# Mutating an antibody against a molybdopterin synthase subunit

The target is the molybdopterin synthase sulfur carrier subunit from Spiruromorpha: MATVPVHLVLFGIARELTNLSERNVNVPSVLNCRQLRQLIFHEILKELSPIEECCMLALNQEYIANHNDTFTISAHSEIAVIPPINGG

The starting binder is an antibody Fv: VH: EVQLVQSGAEVKKPGESLKISCKGSGYTFTGIWIGWVRQMPGKGLEWMGIIYPKYSDTRYSPSFQGQVTISADKSITTAYLQWSSLKASDTAMYYCARYGSPFGKPPEYLWGQGTLVTVSS VL: DIVMTQTPLSSPVTLGQPASISCRSSQSLDGKYVPDSLSWLQQRPGQPPRLLIYEASYRASGVPDRFSGSGAGTDFTLKISRVEAEDVGVYYCMQSFQEPRTFGGGTKVEIK

Predicted structure:
């Protein structure tokens, strides 16, 4: 299965739970939203699984819709983990 | 060509405030983190903290929490490091560093030229 | 905090001879889906740090191929195949696996 490097960025409580603001990871280049969430919240950043239901993901600064359509992630894309926050 | 440009050297007395800057040349800080690193005279490198300028989202090393303030301007072209009351022990070289890059390109670690801060009576 | 232990503290080298610098972390710097989060920095006298190697083994843009990085997990090595006069300076390893980011104590490379 082909993988691509991506840059994970974390905000709010996600940083406290992981001790991490950002990290480079390798992810499958072709997957759907459900698969991506499983990977991030249950494999890469397991500390975040208790808050998964409250978090949104954004791909290159656009929120990812929760659907089963398959999409392609380009190398060096940004994936943001966005918990519910004050919005600043 | 693509640089982080820091403000110039400072000579200060204990108790004075100071704000030093780190500006991206030719780009805004969209999709990147700016970190600050201290190097005391003749010593190694110490990570102070990081900011995601777009949202002014900061995280500090425990050793520096409450000792300095990291911030960024609204146009997200400049990050700042500031002290409300300098101590002689703050005498050091301060570097900013960029983590990340625009999406679609490999991440690169880019360092500013440094700002020497000297605090003495 | 992840402790980074760097050896040797000083590495005097004859021009044209190899140099080797070791860095050990107090815990693994990789994981499933996570490449080794270890970088090597060069600081020439009077200059800011410069990235040489990222993710343990990838050379940064513009870095000569006489610099190579290797290792995984907790043990990493920077090698300079043939030391040149411009290679004088202090070399640091840095981990970016978790915050706070931490550095090795540095290795001074100098010409003997």

The site centers on target strands carrying F11 and E22 to N26, flanked by loops and by helices bearing R15 and E43. Antibody residues are marked HC (heavy chain) or LC (light chain) and numbered sequentially along each chain; unmarked residues are the target's. All structures and binding changes are computed by a structure prediction model, not measured. Each mutant is made from, and compared with, the best design so far, called the reference.

## HC W33S, HC T58I and LC E99Y

HC W33 lies against S21 and E22, the HC T58 backbone hydrogen-bonds to R15, and LC E99 grips the loop from N19 to S21. Computed binding goes down sharply. The model cannot place this mutant reliably, so contacts offer no explanation.

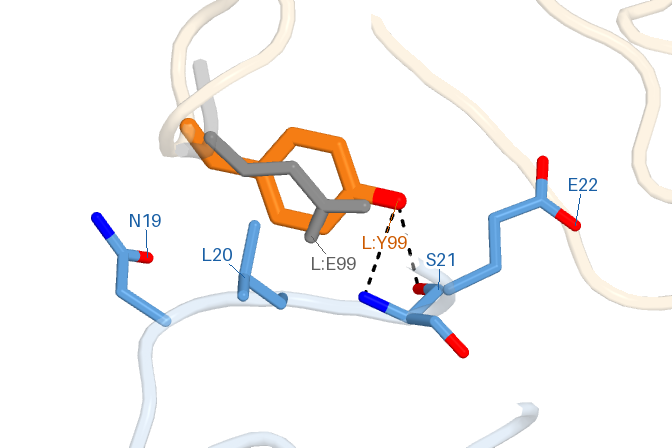
LC E99Y beside N19 to E22, with the old side chain gray, the new one orange and target residues blue. Only one of the repeated predictions is pictured each time, with dashes for its possible hydrogen bonds; the discussion ignores those that don't recur across predictions.

## HC W33S

Here only the tryptophan against S21 and E22 changes. Predicted binding is improved, and this mutant becomes the reference. Serine hydrogen-bonds to E22, and HC Y52 gains contact with V9. A small hydroxyl probably suits the carboxylate better than a bulky ring. The previous loss therefore seems to involve HC T58I, LC E99Y or both.

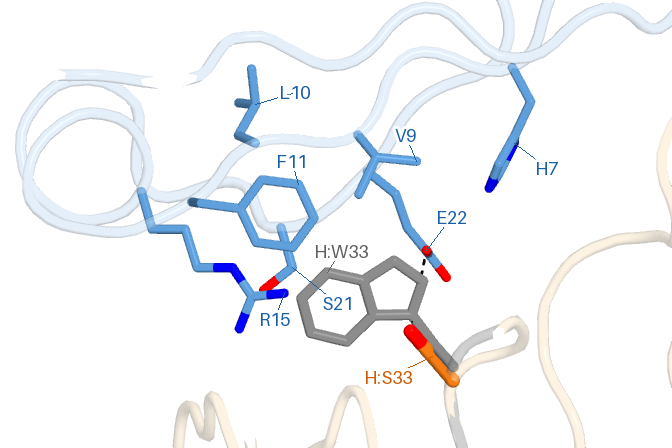
HC W33S, with target residues including V9, S21 and E22.

## HC S101G, HC K105E and LC F97L

HC S101 has no stable partner, HC K105 grazes H76, and LC F97 meets R23 through packing and a backbone hydrogen bond. The result is a large predicted loss. No dependable pose emerges, leaving the cause open.

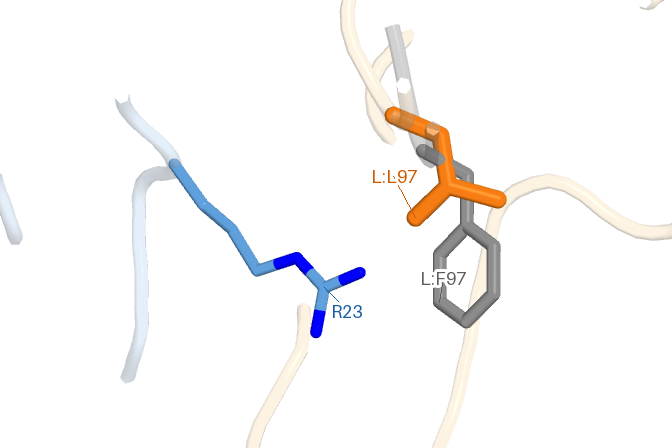
LC F97L beside R23.

## HC D57G

HC D57 forms a salt bridge with R15 and hydrogen-bonds to the G12 backbone. Glycine is expected to reduce affinity greatly. Only a backbone bond to R15 survives, suggesting that the aspartate side chain matters, although glycine may also loosen the loop.

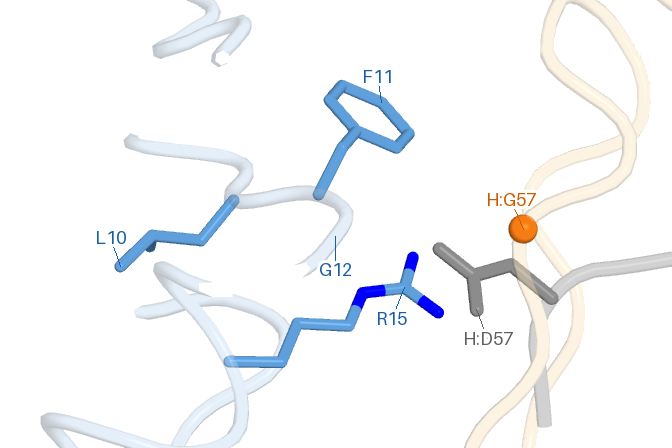
HC D57G near F11, G12 and R15.

## HC K54R, HC S101G and LC E99D

HC K54 hardly reaches Q61, HC S101 makes no lasting contact, and LC E99 holds N19 to S21. Computed binding goes up, and all three mutations enter the reference. Arginine rests on Q61 and hydrogen-bonds to it, aspartate keeps the loop bonds while adding packing against N19, and glycine stays unengaged. A closer fit at either polar patch could explain the gain.

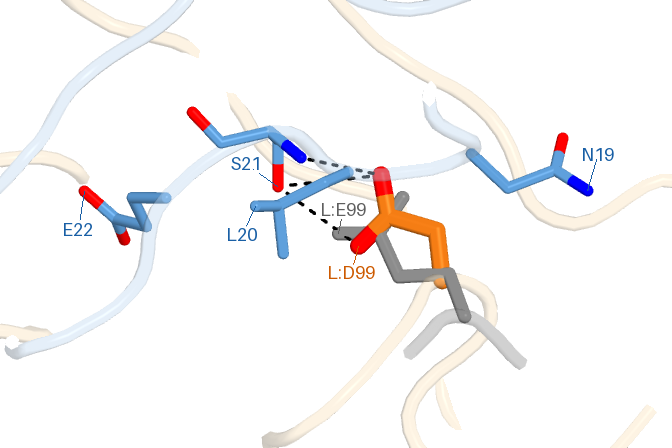
LC E99D beside N19, L20 and S21.

## HC S33R, HC I50K and HC D57E

HC S33 hydrogen-bonds to E22, HC I50 leans on it, and HC D57 contacts F11, G12 and R15. Predicted binding is reduced. Both new cations pair with E22, while glutamate keeps the R15 bridge but loses the G12 bond. HC R59 also ends up near the like charge of R15. Crowding by longer side chains may outweigh the added bridges.

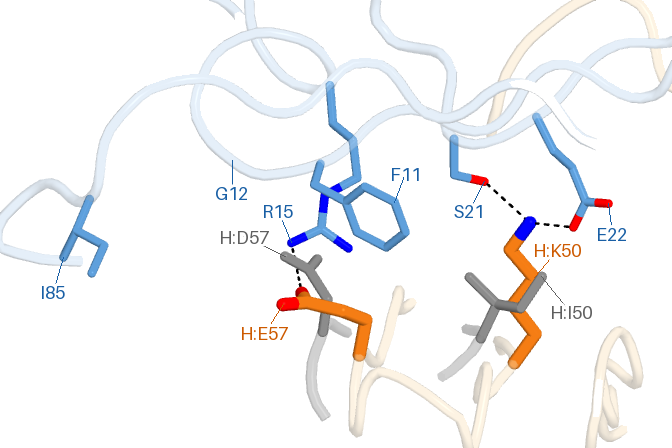
HC D57E and HC I50K near F11, R15 and E22.

## HC T30I, LC F97M and LC R101Y

HC T30 has no regular contact, LC F97 sits against R23, and LC R101 hydrogen-bonds to the E22 backbone. A large predicted loss follows. Methionine preserves the R23 contacts and isoleucine remains unengaged, but tyrosine only brushes E22. That lost bond is a plausible cause, though it is not tested alone.

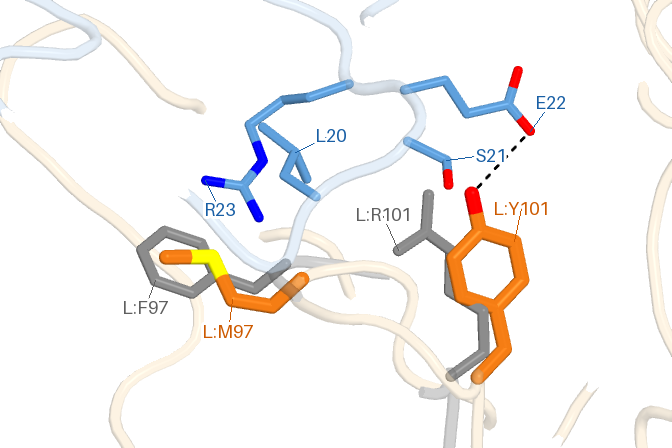
LC F97M and LC R101Y beside E22 and R23.

## HC D57W, HC F103N and LC Y33L

HC D57 pairs with R15, HC F103 covers N60 and E78, and LC Y33 nestles against L39, E43 and I44. Computed binding goes down steeply. Tryptophan offers packing without charge, asparagine disengages, and leucine gives up E43. Any of these could contribute.

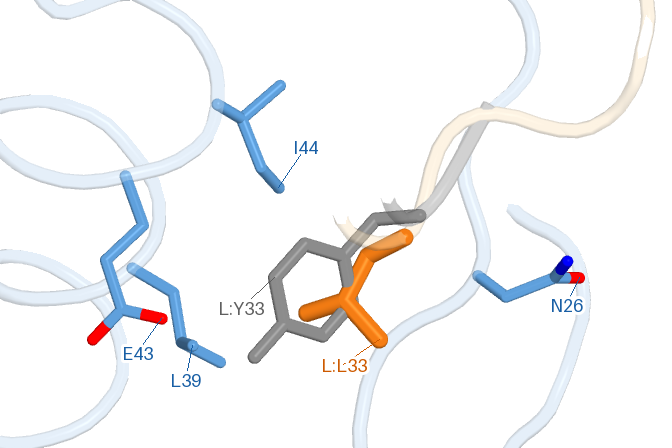
LC Y33L with N26, L39, E43 and I44.

## LC Y33T

Besides lying against the helix, LC Y33 hydrogen-bonds to E43 and, backbone to backbone, to N26. Threonine is expected to reduce affinity severely. It retains only N26 and I44, and the neighboring LC K32 loses its salt bridge with E43. Threonine is probably too short to span this surface.

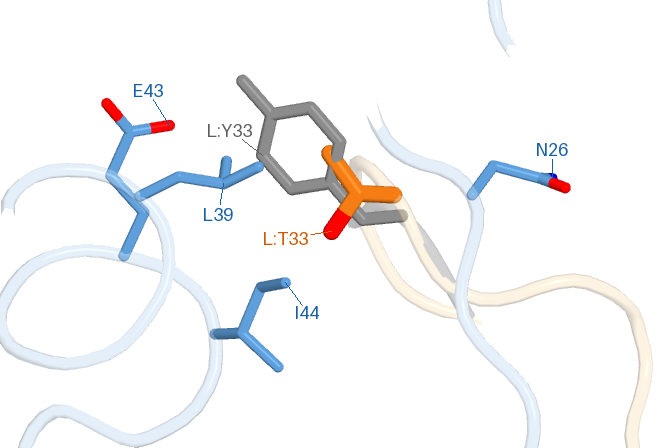
LC Y33T with N26, L39, E43 and I44.

## HC G31K, HC Y52H and LC V34D

HC G31 skims Q61 and E78, HC Y52 hydrogen-bonds to both while touching V9 and F11, and LC V34 abuts R23. Predicted binding is essentially unchanged, so the reference stays. Lysine reaches Q61 and aspartate pairs with R23, but histidine keeps only F11, and the salt bridges to R15 and E43 disappear. Gains and losses may cancel.

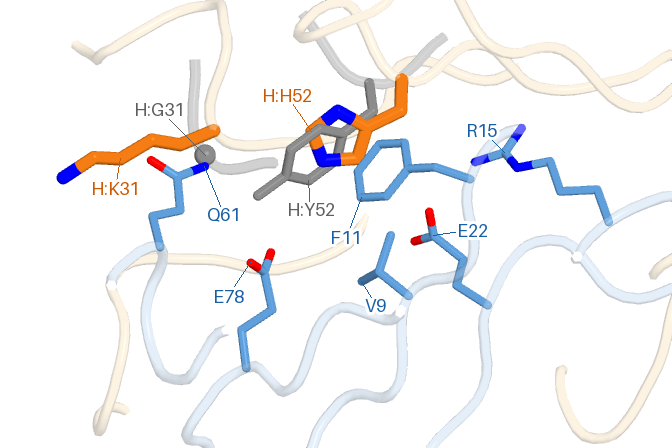
HC Y52H and HC G31K near F11, Q61 and E78.

## HC Y99K

HC Y99 makes only glancing contact with H7 and E22. Lysine brings a large predicted loss. It hydrogen-bonds to H7 and N24, yet HC I50 leaves E22 and HC R59 loses a salt bridge with E16. The new bonds may not repay the cost of partly burying a charge.

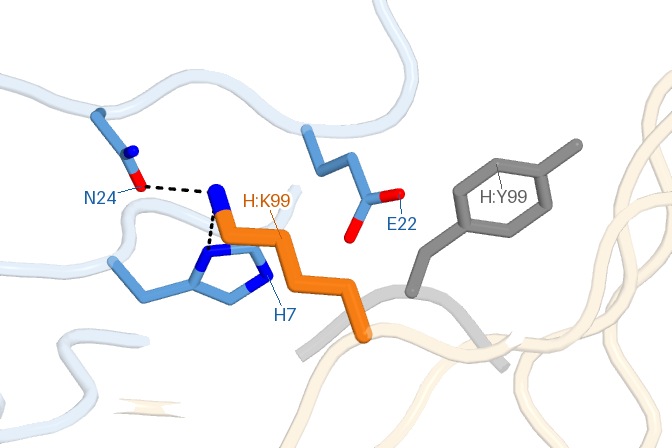
HC Y99K among H7, E22 and N24.

## HC K105E, LC D30N and LC Y58N

HC K105 just reaches H76, while LC D30 and LC Y58 have no consistent partners. The combination is expected to enhance affinity and becomes the reference. Glutamate merely grazes A75 and H76, and neither asparagine engages the target, so the contacts do not explain the gain.

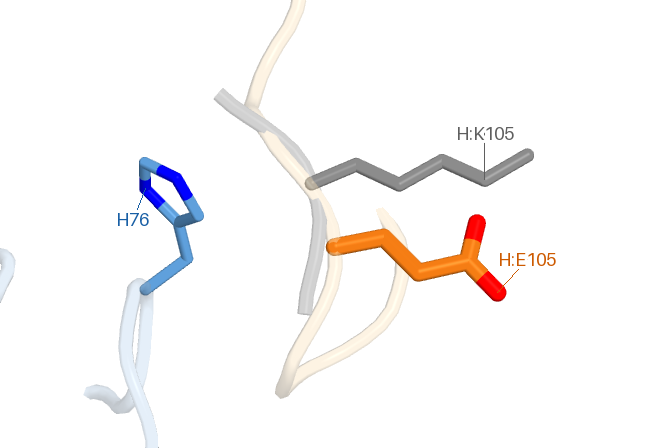
HC K105E beside H76.

## HC I50Q, HC Y55F and HC P106D

HC I50 rests against E22, HC Y55 against F11, and HC P106 against H76. Computed binding goes down. Phenylalanine keeps F11, while glutamine and aspartate trade packing for hydrogen bonds to the same partners. Lost nonpolar contact or lost proline rigidity may be responsible.

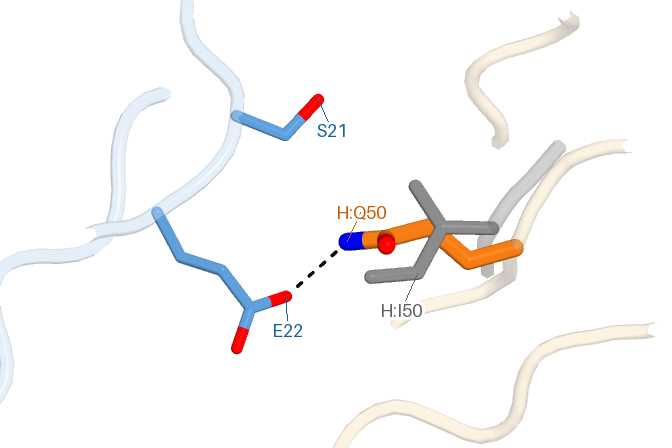
HC I50Q near S21 and E22.

## HC D57K

In this reference, HC D57 touches F11 and forms its salt bridge with R15. Predicted binding is greatly reduced by lysine. It still lies against R15, but the bridge is gone and HC Y52 loses E78. Repulsion between the positive charges is a likely cause.

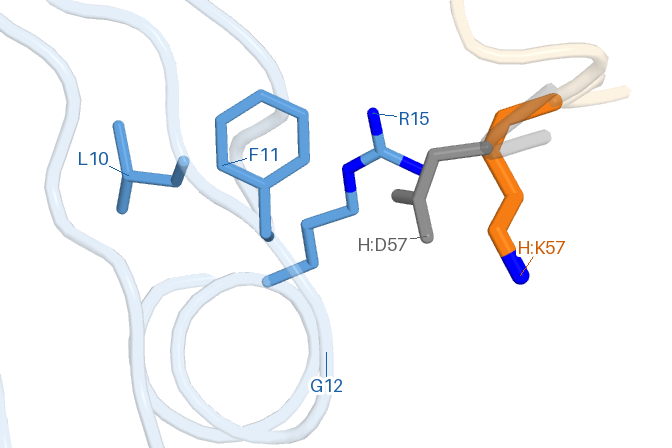
HC D57K near F11, G12 and R15.

## HC R59Y

HC R59 pairs with E16 and hydrogen-bonds to N19 and the R15 backbone. The mutation gives a large predicted loss. Tyrosine retains only packing against R15, presumably because it lacks arginine's charge and spread of hydrogen-bond donors.

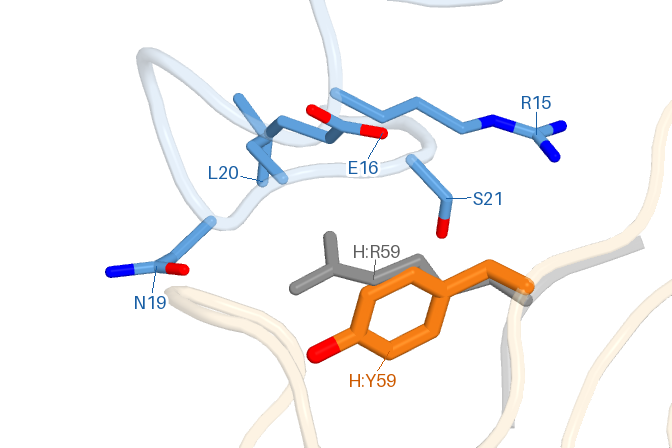
HC R59Y beside R15, E16 and N19.

## What the predictions favor

The best design carries HC W33S, HC K54R, HC S101G, HC K105E, LC D30N, LC Y58N and LC E99D: VH: EVQLVQSGAEVKKPGESLKISCKGSGYTFTGISIGWVRQMPGKGLEWMGIIYPRYSDTRYSPSFQGQVTISADKSITTAYLQWSSLKASDTAMYYCARYGGPFGEPPEYLWGQGTLVTVSS VL: DIVMTQTPLSSPVTLGQPASISCRSSQSLNGKYVPDSLSWLQQRPGQPPRLLIYEASNRASGVPDRFSGSGAGTDFTLKISRVEAEDVGVYYCMQSFQDPRTFGGGTKVEIK

Its predicted binding is much improved over the start, and its interface is modelled with moderate confidence.

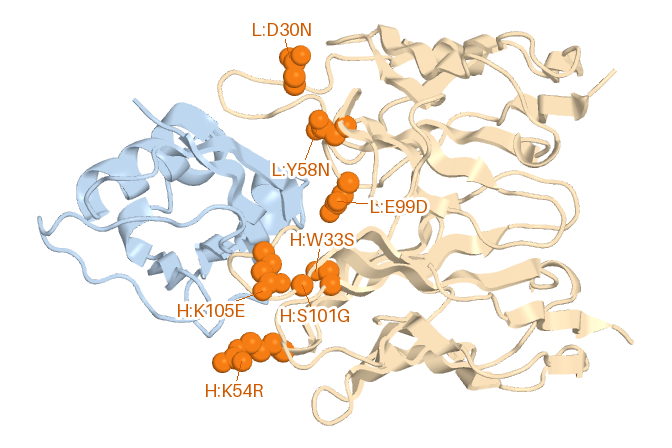
The final complex, with the target pale blue, the binder pale orange and mutated side chains as orange spheres.

The predictions favor complementary charges at the R15 and E16 helix: aspartate at HC 57 and arginine at HC 59. They also favor tyrosine at LC 33, spanning L39, E43 and I44, tyrosine at HC 99 near H7, and a small polar residue at HC 33 facing E22. Single mutations support each of these choices. Arginine at HC 54 beside Q61 and aspartate at LC 99 beside N19 are supported only in combination.

The changes to avoid are removing or reversing the charge at HC 57, putting tyrosine at HC 59, shortening LC 33, placing lysine at HC 99 and, less certainly, crowding E22 with long cations. Extra hydrogen bonds or salt bridges do not by themselves ensure a predicted gain.